User: What surface does this nanobody cover on the copper chaperone PCu(A)C from an unclassified Streptomyces?

Target: MKKTSTDIKAKAKTAWIRWIPHKGVPHAGYITLENSSDKQYEITKVTSSDYRNIEFYEEIVDSESRSVVRRDKAIVTAKRGLAFEPGGFYLMFKEPTRSLTPGNSARVVFFLDDGTVFKIRMPIATSRENL

Starting nanobody: QVQLQESGGGLVQAGDSLRLSCAASGRTIFNYFIGWFRQAPGKEREFVAASYVMKDYADSVKGRFTISRNNAKNTVYLQMNSLKPEDTAVYYCVAIVFFPSSSGSDGDYPEYWGQGTQVTVSS

Co-folded model of the target and the binder:
């Protein structure tokens, strides 16, 4: 059993999964992680028993274009954190392992590069306003 | 707002190829999840193919169908090879906004659907 991180927490009311009713379309995950320490962390993997695969993507915006790139790691900066939200990183939850609908929740585990984990229950909804 | 227009459907023989197009207007779609769904009479709508960061395909079409994009033309294509009667359906293009712009009118997480194009494959 991996140790729970003491430095990483979710900002209240920021964690949720956007349910999309079309089989084959990933669900989008949102969360703001806070890092109270002077140490930078890397998230190396995100898992849930409710989804077969969870990936991170980064939106890259320059003066003339926008693109989205899949990433293997996400940096949680010291004394700040990391937000999975528009204009930054995205979580994509793929292939539900059971029937999931708005009002359900999924248990999600973030693995850090120091071998610790951050666990959170993420409510599933059609929009932020329906949380 | 995004409007999607499908084209390229028609009647073909088993073994033939078709190329469907989905032209988007209103906004650029290069950051959107763009996909194809199909619905045969009396059946539920099912996923066919998607292009986002990576390309995904339903198992029933892998190796026969290829999704591609031309971001400059704001258009997505579905190349359908080795068509079978079981591929007969109305094909719909969809654009899904997972992560709306912080400054855009996409405050909700909208889905945009085309009106569909009929593909009929005779034996």
């Amino acid at each position: 059993m991996k140790k729970t991180s003491t430095d990483i927490k979710a900002k209240a009311k920021t964690a949720w999964i956007r349910w999309i009713p079309h089989k084959g379309v990933p669900h989008a995950g949102y969360i703001t992680l806070e890092n109270s320490s002077d140490k930078q962390y890397e998230i190396t993997k995100v898992t849930s028993s409710d989804y077969r695969n969870i990936e991170f993507y980064e939106e890259i915006v320059d003066s003339e274009s926008r693109s989205v790139v899949r990433r293997d790691k996400a940096i949680v900066t010291a004394k700040r954190g990391l937000a999975f939200e528009p204009g930054g990183f995205y979580l994509m939850f793929k292939e539900p392992t059971r029937s999931l609908t708005p009002g359900n929740s999924a248990r999600v585990v973030f693995f850090l590069d120091d071998g610790t984990v951050f666990k959170i229950r993420m409510p599933i909804a059609t929009s932020r306003e329906n949380l | 707002q995004v409007q999607l227009q499908e084209s390229g459907g028609g009647l073909v023989q088993a073994g033939d190829s078709l190329r469907l197009s989905c032209a988007a207007s209103g906004r650029t779609i290069f950051n959107y999840f763009i996909g194809w769904f199909r619905q045969a009479p009396g059946k539920e709508r099912e996923f066919v193919a998607a292009s986002y960061v990576m390309k995904d395909y339903a198992d029933s079409v892998k190796g026969r169908f290829t999704i591609s994009r031309n971001n400059a033309k704001n258009t997505v294509y579905l190349q359908m090879n080795s068509l079978k009667p079981e591929d007969t359906a109305v094909y719909y293009c969809v654009a899904i906004v997972f992560f709306p712009s912080s400054s855009g009118s996409d405050g909700d997480y909208p889905e945009y659907w085309g009106q569909g194009t009929q593909v009929t494959v005779s034996s």

Reply: It covers a face of strands bearing the target's R18, Y30, Y57, Y90 and M92, along with the loop from I20 to P26. The structures and binding outcomes here are all predictions, with no measurements behind them. Numbering runs sequentially along each chain, not by an antibody scheme, and substitutions are always in the binder.

User: Would I to R at position 96, with F to M at position 98, be expected to raise or lower binding?

Reply: Lower it sharply, by prediction. Both original CDR3 side chains lie against the target's I20 and V25, and this candidate cannot be placed reliably. A charge on that nonpolar patch may be costly, but the two effects cannot be separated.

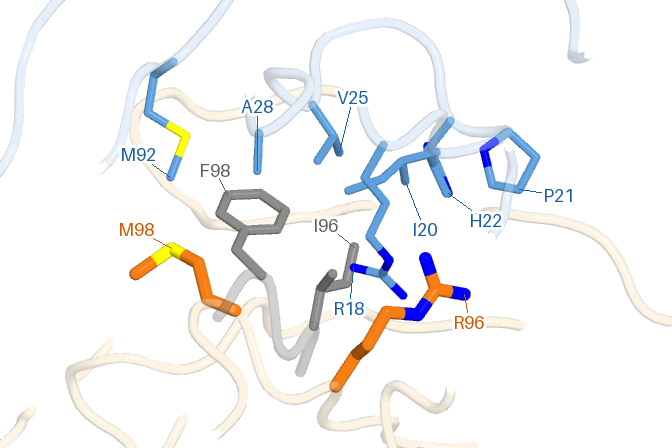
I to R at position 96 and F to M at position 98, old side chains gray and new orange, with target residues including I20, V25 and M92 in blue. Throughout, dashed lines are the polar contacts of just the one model drawn; the discussion ignores those that don't recur across predictions.

User: If the starting design acquires F to I at position 99, which way does binding move?

Reply: Far downward, in the model. The binder's F99 sits among target A28, Y30, P86, Y90 and M92, and with I there is no dependable pose. A smaller, branched side chain probably cannot fill the space of the ring.

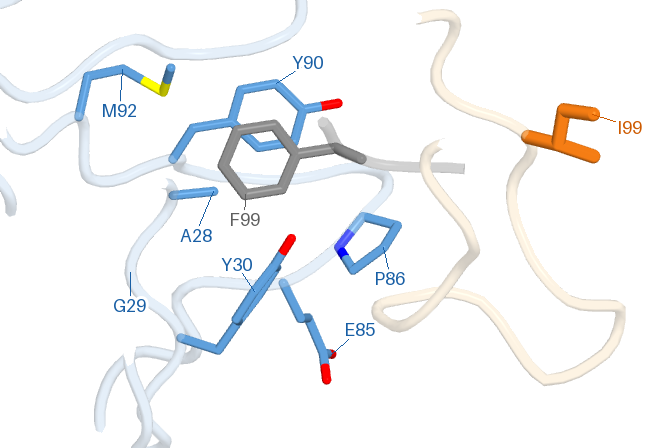
F to I at position 99, overlaid on the earlier pose near target Y30, Y90 and M92.

User: Does Y to V at position 52, with E to W at position 111, strengthen, weaken or preserve binding?

Reply: It greatly weakens predicted binding. The binder's Y52 touches target Y57 and M92, while its E111 hydrogen-bonds to target H22. The candidate has no convincing placement, and either substitution could be responsible.

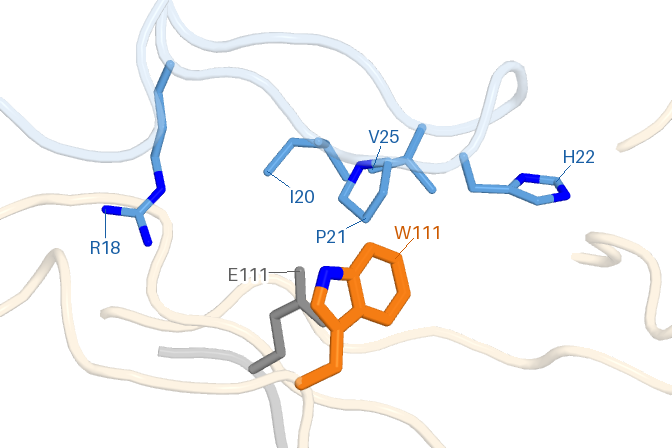
E to W at position 111, with target I20, H22 and V25.

User: Would N to I at position 31, with F to P at position 99, raise or lower binding?

Reply: A steep drop is expected. The binder's N31 rests against target R66 and its F99 against the strands, but the new pose is uncertain. P removes an aromatic ring and constrains the backbone, a plausible cause that this pair does not isolate.

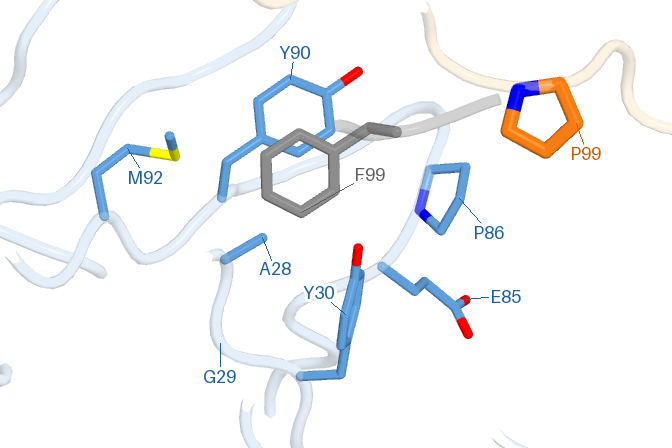
F to P at position 99, overlaid on the earlier pose near target Y30, P86 and Y90.

User: Where does binding move with N to D at position 31 alone?

Reply: Downward, the prediction says. Both N and D touch target R66. An acid beside that positive side chain might look attractive, but no salt bridge appears, and the contacts do not explain the loss.

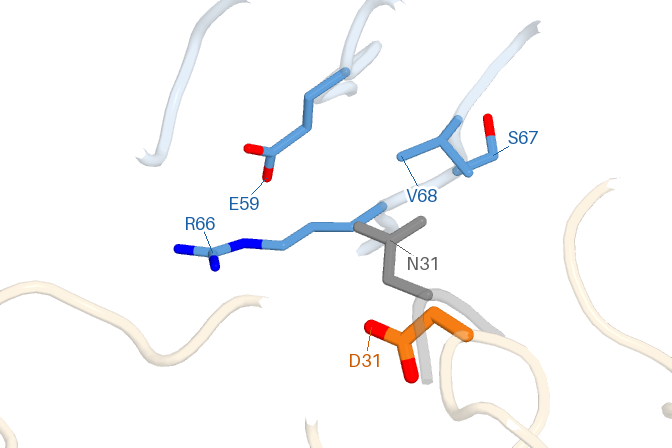
N to D at position 31, with target E59 and R66.

User: What is your estimate for D to W at position 56 with F to V at position 98?

Reply: Much weaker binding is predicted. The binder's D56 has no consistent partner, whereas its F98 reaches target I20, V25, P26 and M92. No trustworthy pose emerges. V may be too short, though the bulky W could also interfere.

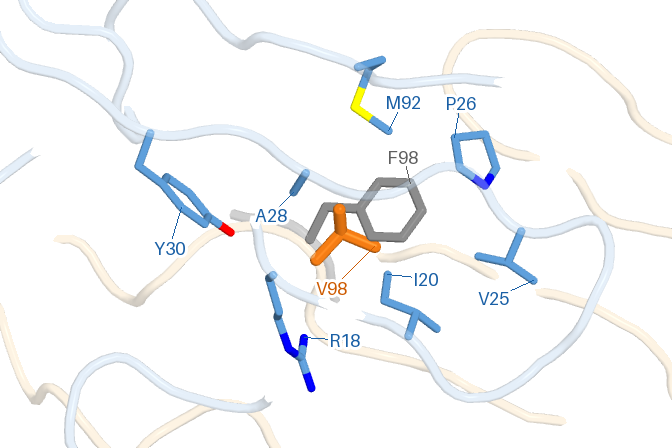
F to V at position 98, with target I20, V25, P26 and M92.

User: Would V to I at position 53, with F to N at position 99, raise or lower binding?

Reply: Lower it greatly, as computed. The binder's V53 meets target Y57 and V68, and I is a modest change there. Small, polar N replacing the ring seems the likelier reason the pose becomes unreliable, although both changed together.

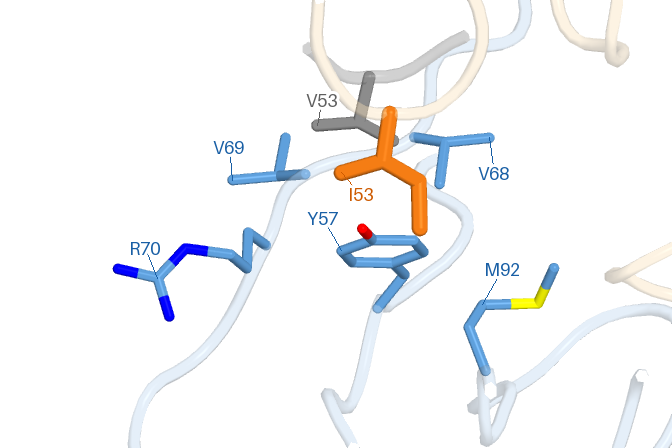
V to I at position 53, overlaid on the earlier pose near target Y57 and V68.

User: Suppose the starting design acquires P to G at position 100. Which way does binding go?

Reply: Upward, by prediction, making this candidate the current lead. P only grazes target P86, and G grazes target Y30 and P86. Nearby, the binder's F98 gains a backbone hydrogen bond to target R18 and contact with H27, while its F99 trades target P86 for L91. A more flexible backbone may let these neighbours settle.

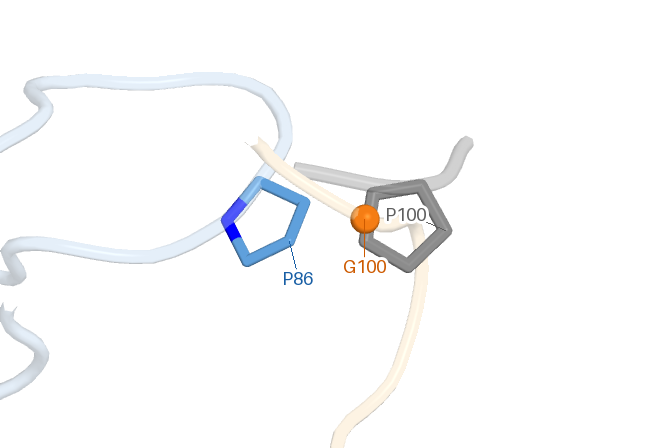
P to G at position 100, beside target P86.

User: Does M to E at position 54, with F to L at position 98, strengthen or weaken the current lead's binding?

Reply: It strengthens modelled binding, and both carry forward. M only brushes target E55 and Y57, whereas E lies against target R70, a plausible charge match. L keeps the backbone bond to target R18 but gives up the ring's broad packing. The binder's D56 also gains a salt bridge to target K94. Neither substitution can take sole credit.

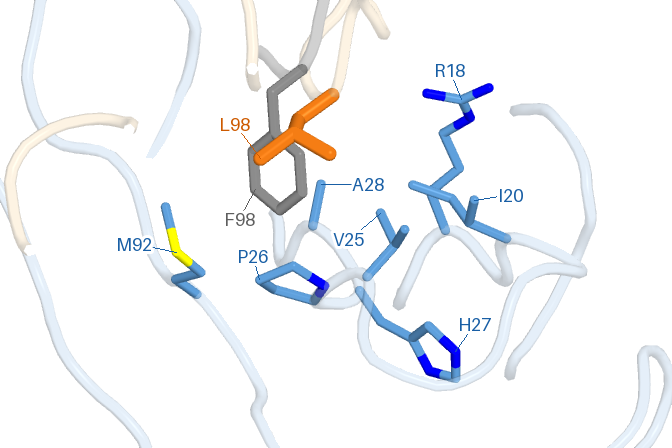
F to L at position 98, with target R18, V25, P26 and M92.

User: Would F to G at position 99 raise or lower binding?

Reply: Lower it, in the prediction. The ring's contacts with target A28, Y90, L91 and M92 give way to a backbone hydrogen bond with target G87. That bond and new contacts from the binder's Y52 and L98 apparently cannot make up for the missing bulk.

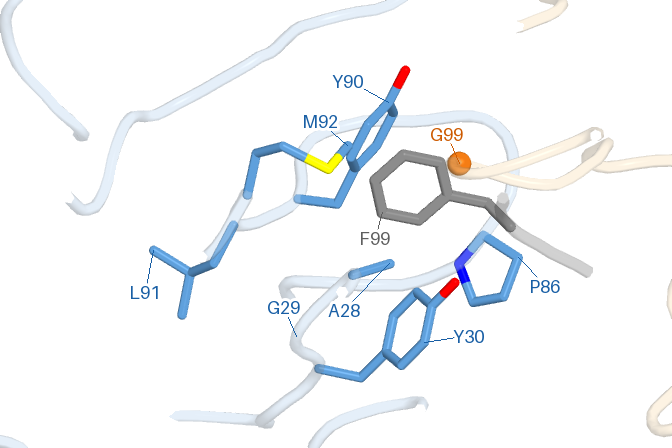
F to G at position 99, with target A28, Y90, L91 and M92.

User: With V to W at position 53 and V to R at position 97, which way does binding move?

Reply: Upward, as modelled, and this becomes the current lead. W retains target Y57 and V68 and extends to Y90 and M92, suggesting that a large ring suits this aromatic, nonpolar surface. R, like V, bonds to target R18 through its backbone. The binder's E54 and G104 gain hydrogen bonds to target Y57 and R128 respectively, while its L98 loses the bond to target R18. The contribution of W is not isolated.

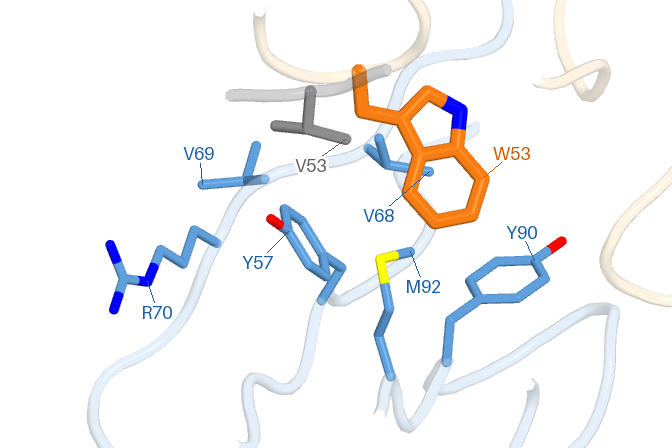
V to W at position 53, with target Y57, V68, Y90 and M92.

User: What is your estimate for I to T at position 96 with D to E at position 106?

Reply: Predicted binding weakens greatly. Position 96 exchanges nonpolar contact with target V25 for a hydrogen bond to target R18. Position 106 loses hydrogen bonds to target S127 and N130 and instead leans on R128 and E129. Either loss could matter.

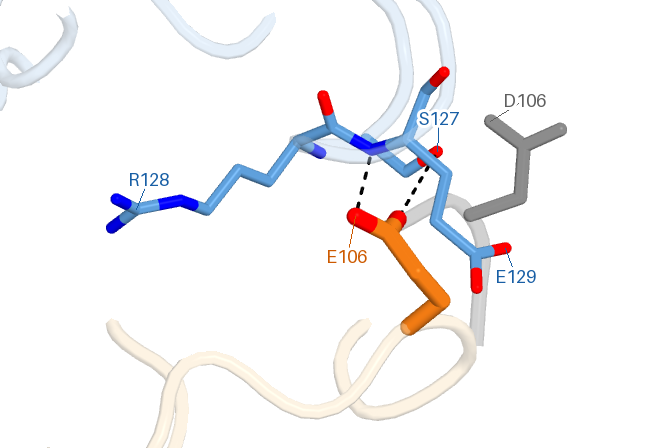
D to E at position 106 near target S127, R128 and E129, with the old binder overlaid on the new pose.

User: In the current lead, would F to G at position 99 raise or lower binding?

Reply: Lower it severely, by prediction. G hydrogen-bonds to target Y30 and G87, but the ring's packing disappears and the pose shifts. The binder's W53 loses target V68, Y90 and M92, suggesting that its F99 helps hold CDR2 in place too.

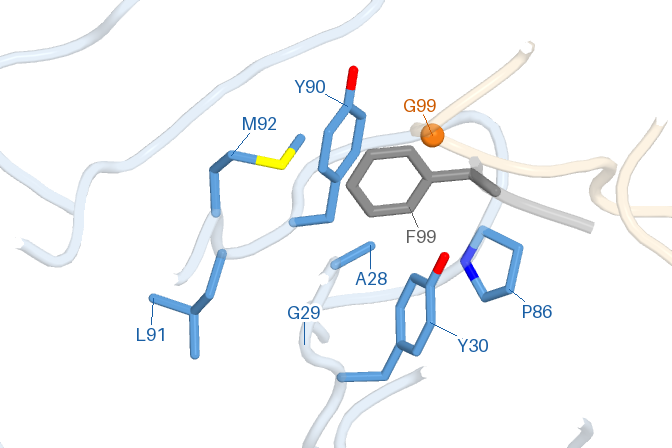
F to G at position 99, with target Y30, Y90 and M92.

User: Where does E to D at position 111 take binding?

Reply: Downward, in the model. D keeps the hydrogen bond to target H22 but no longer nestles against it, and the binder's D106 loses its bonds to target S127 and N130. With charge unchanged, the longer reach of E probably matters.

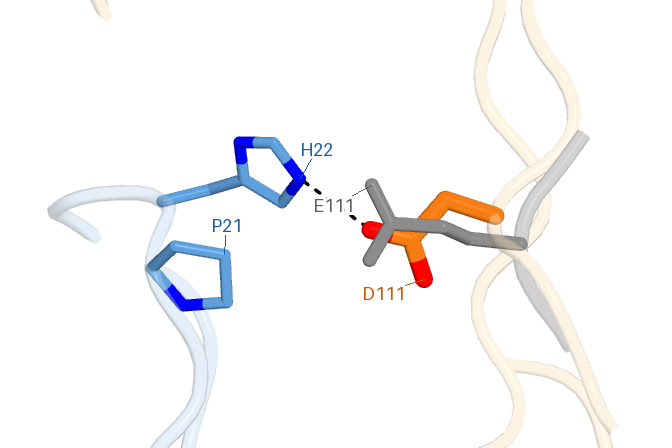
E to D at position 111, with target P21 and H22.

User: Does G to I at position 104 strengthen, weaken or preserve binding?

Reply: It roughly preserves predicted binding, so the current lead stays. The backbone bond to target R128 disappears and I finds no lasting partner, while the binder's L98 regains its bond to target R18. The lost bond may be dispensable or offset.

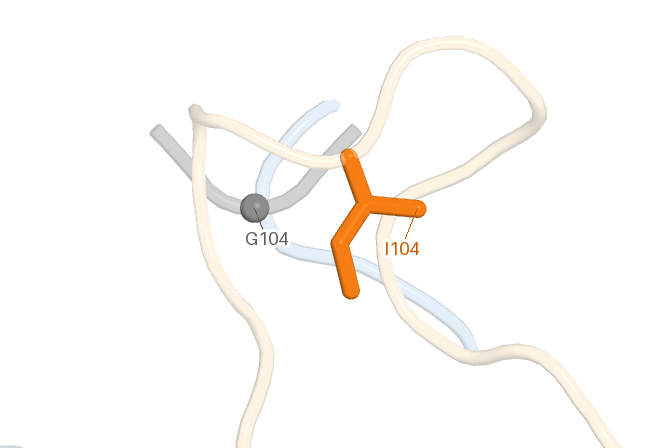
G to I at position 104, with the old binder overlaid on the new pose and no target residue near enough to draw.

User: Would F to W at position 33 raise or lower binding?

Reply: Raise it, as computed, and the candidate becomes the current lead. Both rings lie against target V25 and P26, and the binder's L98 recovers its backbone bond to target R18. The broader ring may cover that loop more fully, though its partners are unchanged.

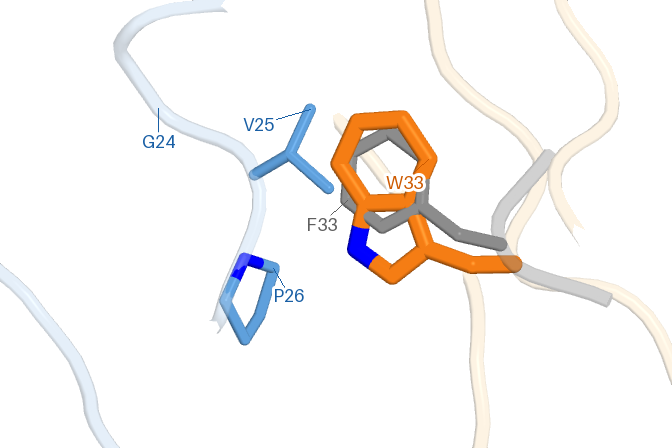
F to W at position 33, with target G24, V25 and P26.

User: If the current lead acquires L to K at position 98 and G to D at position 104, where does binding move?

Reply: Far downward, by prediction. The binder's L98 touches target P26 and its G104 bonds to target R128, but the candidate has no reliable placement. A charged K in nonpolar surroundings is a reasonable suspect, without ruling out D.

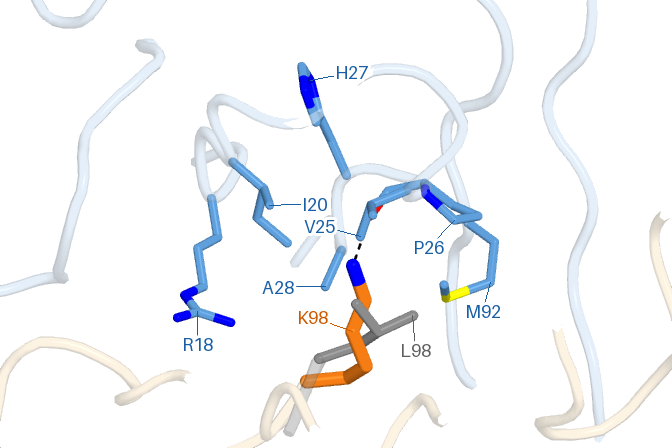
L to K at position 98, with target R18, I20, V25 and P26.

User: Does L to T at position 98 strengthen, weaken or preserve binding?

Reply: It weakens it greatly, in the prediction. T keeps the backbone bond to target R18 but touches I20 instead of P26, and the binder's E54 loses a salt bridge to target R70. The site seems to prefer a larger, nonpolar side chain.

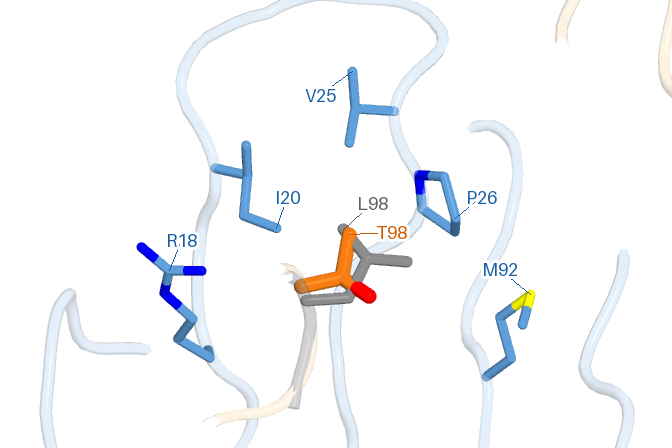
L to T at position 98, with target R18, I20 and P26.

User: Which design comes out best, and what does this target want from a binder?

Reply: The best design is: QVQLQESGGGLVQAGDSLRLSCAASGRTIFNYWIGWFRQAPGKEREFVAASYWEKDYADSVKGRFTISRNNAKNTVYLQMNSLKPEDTAVYYCVAIRLFGSSSGSDGDYPEYWGQGTQVTVSS

It carries W33, W53, E54, R97, L98 and G100, has a confidently modelled interface, and is predicted to bind far better than the start.

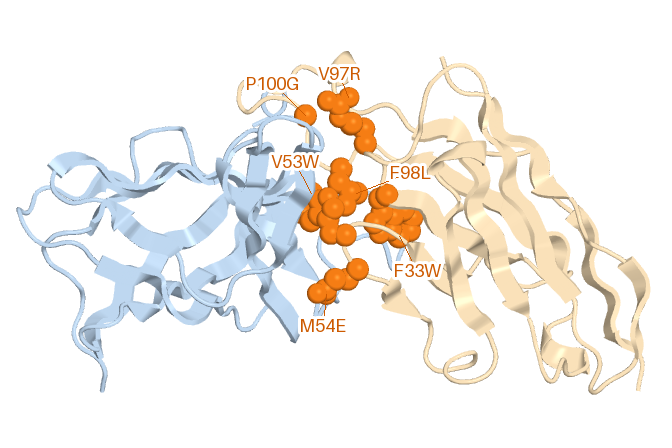
The whole final complex, target pale blue and binder pale orange, with side chains that differ from the start as orange spheres.

The predictions favor aromatic binder residues at the centre of the interface: F99 among target A28, Y30, Y90, L91 and M92, and W33 over target V25 and P26. They also favor the binder's W53 across target Y57, V68, Y90 and M92, though it is only seen together with R97. In CDR3, they favor G over P at 100, sizeable nonpolar L or F at 98, and backbone hydrogen bonds to target R18. Nonpolar I at 96 looks worth keeping, although its replacements all come in pairs.

Around that centre, the favored design pairs binder acids with target partners: E54 with R70, D56 with K94, D106 with S127 and N130, and E111 with H22. The predictions argue against removing the binder's ring at 99, putting small, polar T at 98, shortening E111 or placing D at 31. Less directly, they also discourage a positive charge at 96 or 98.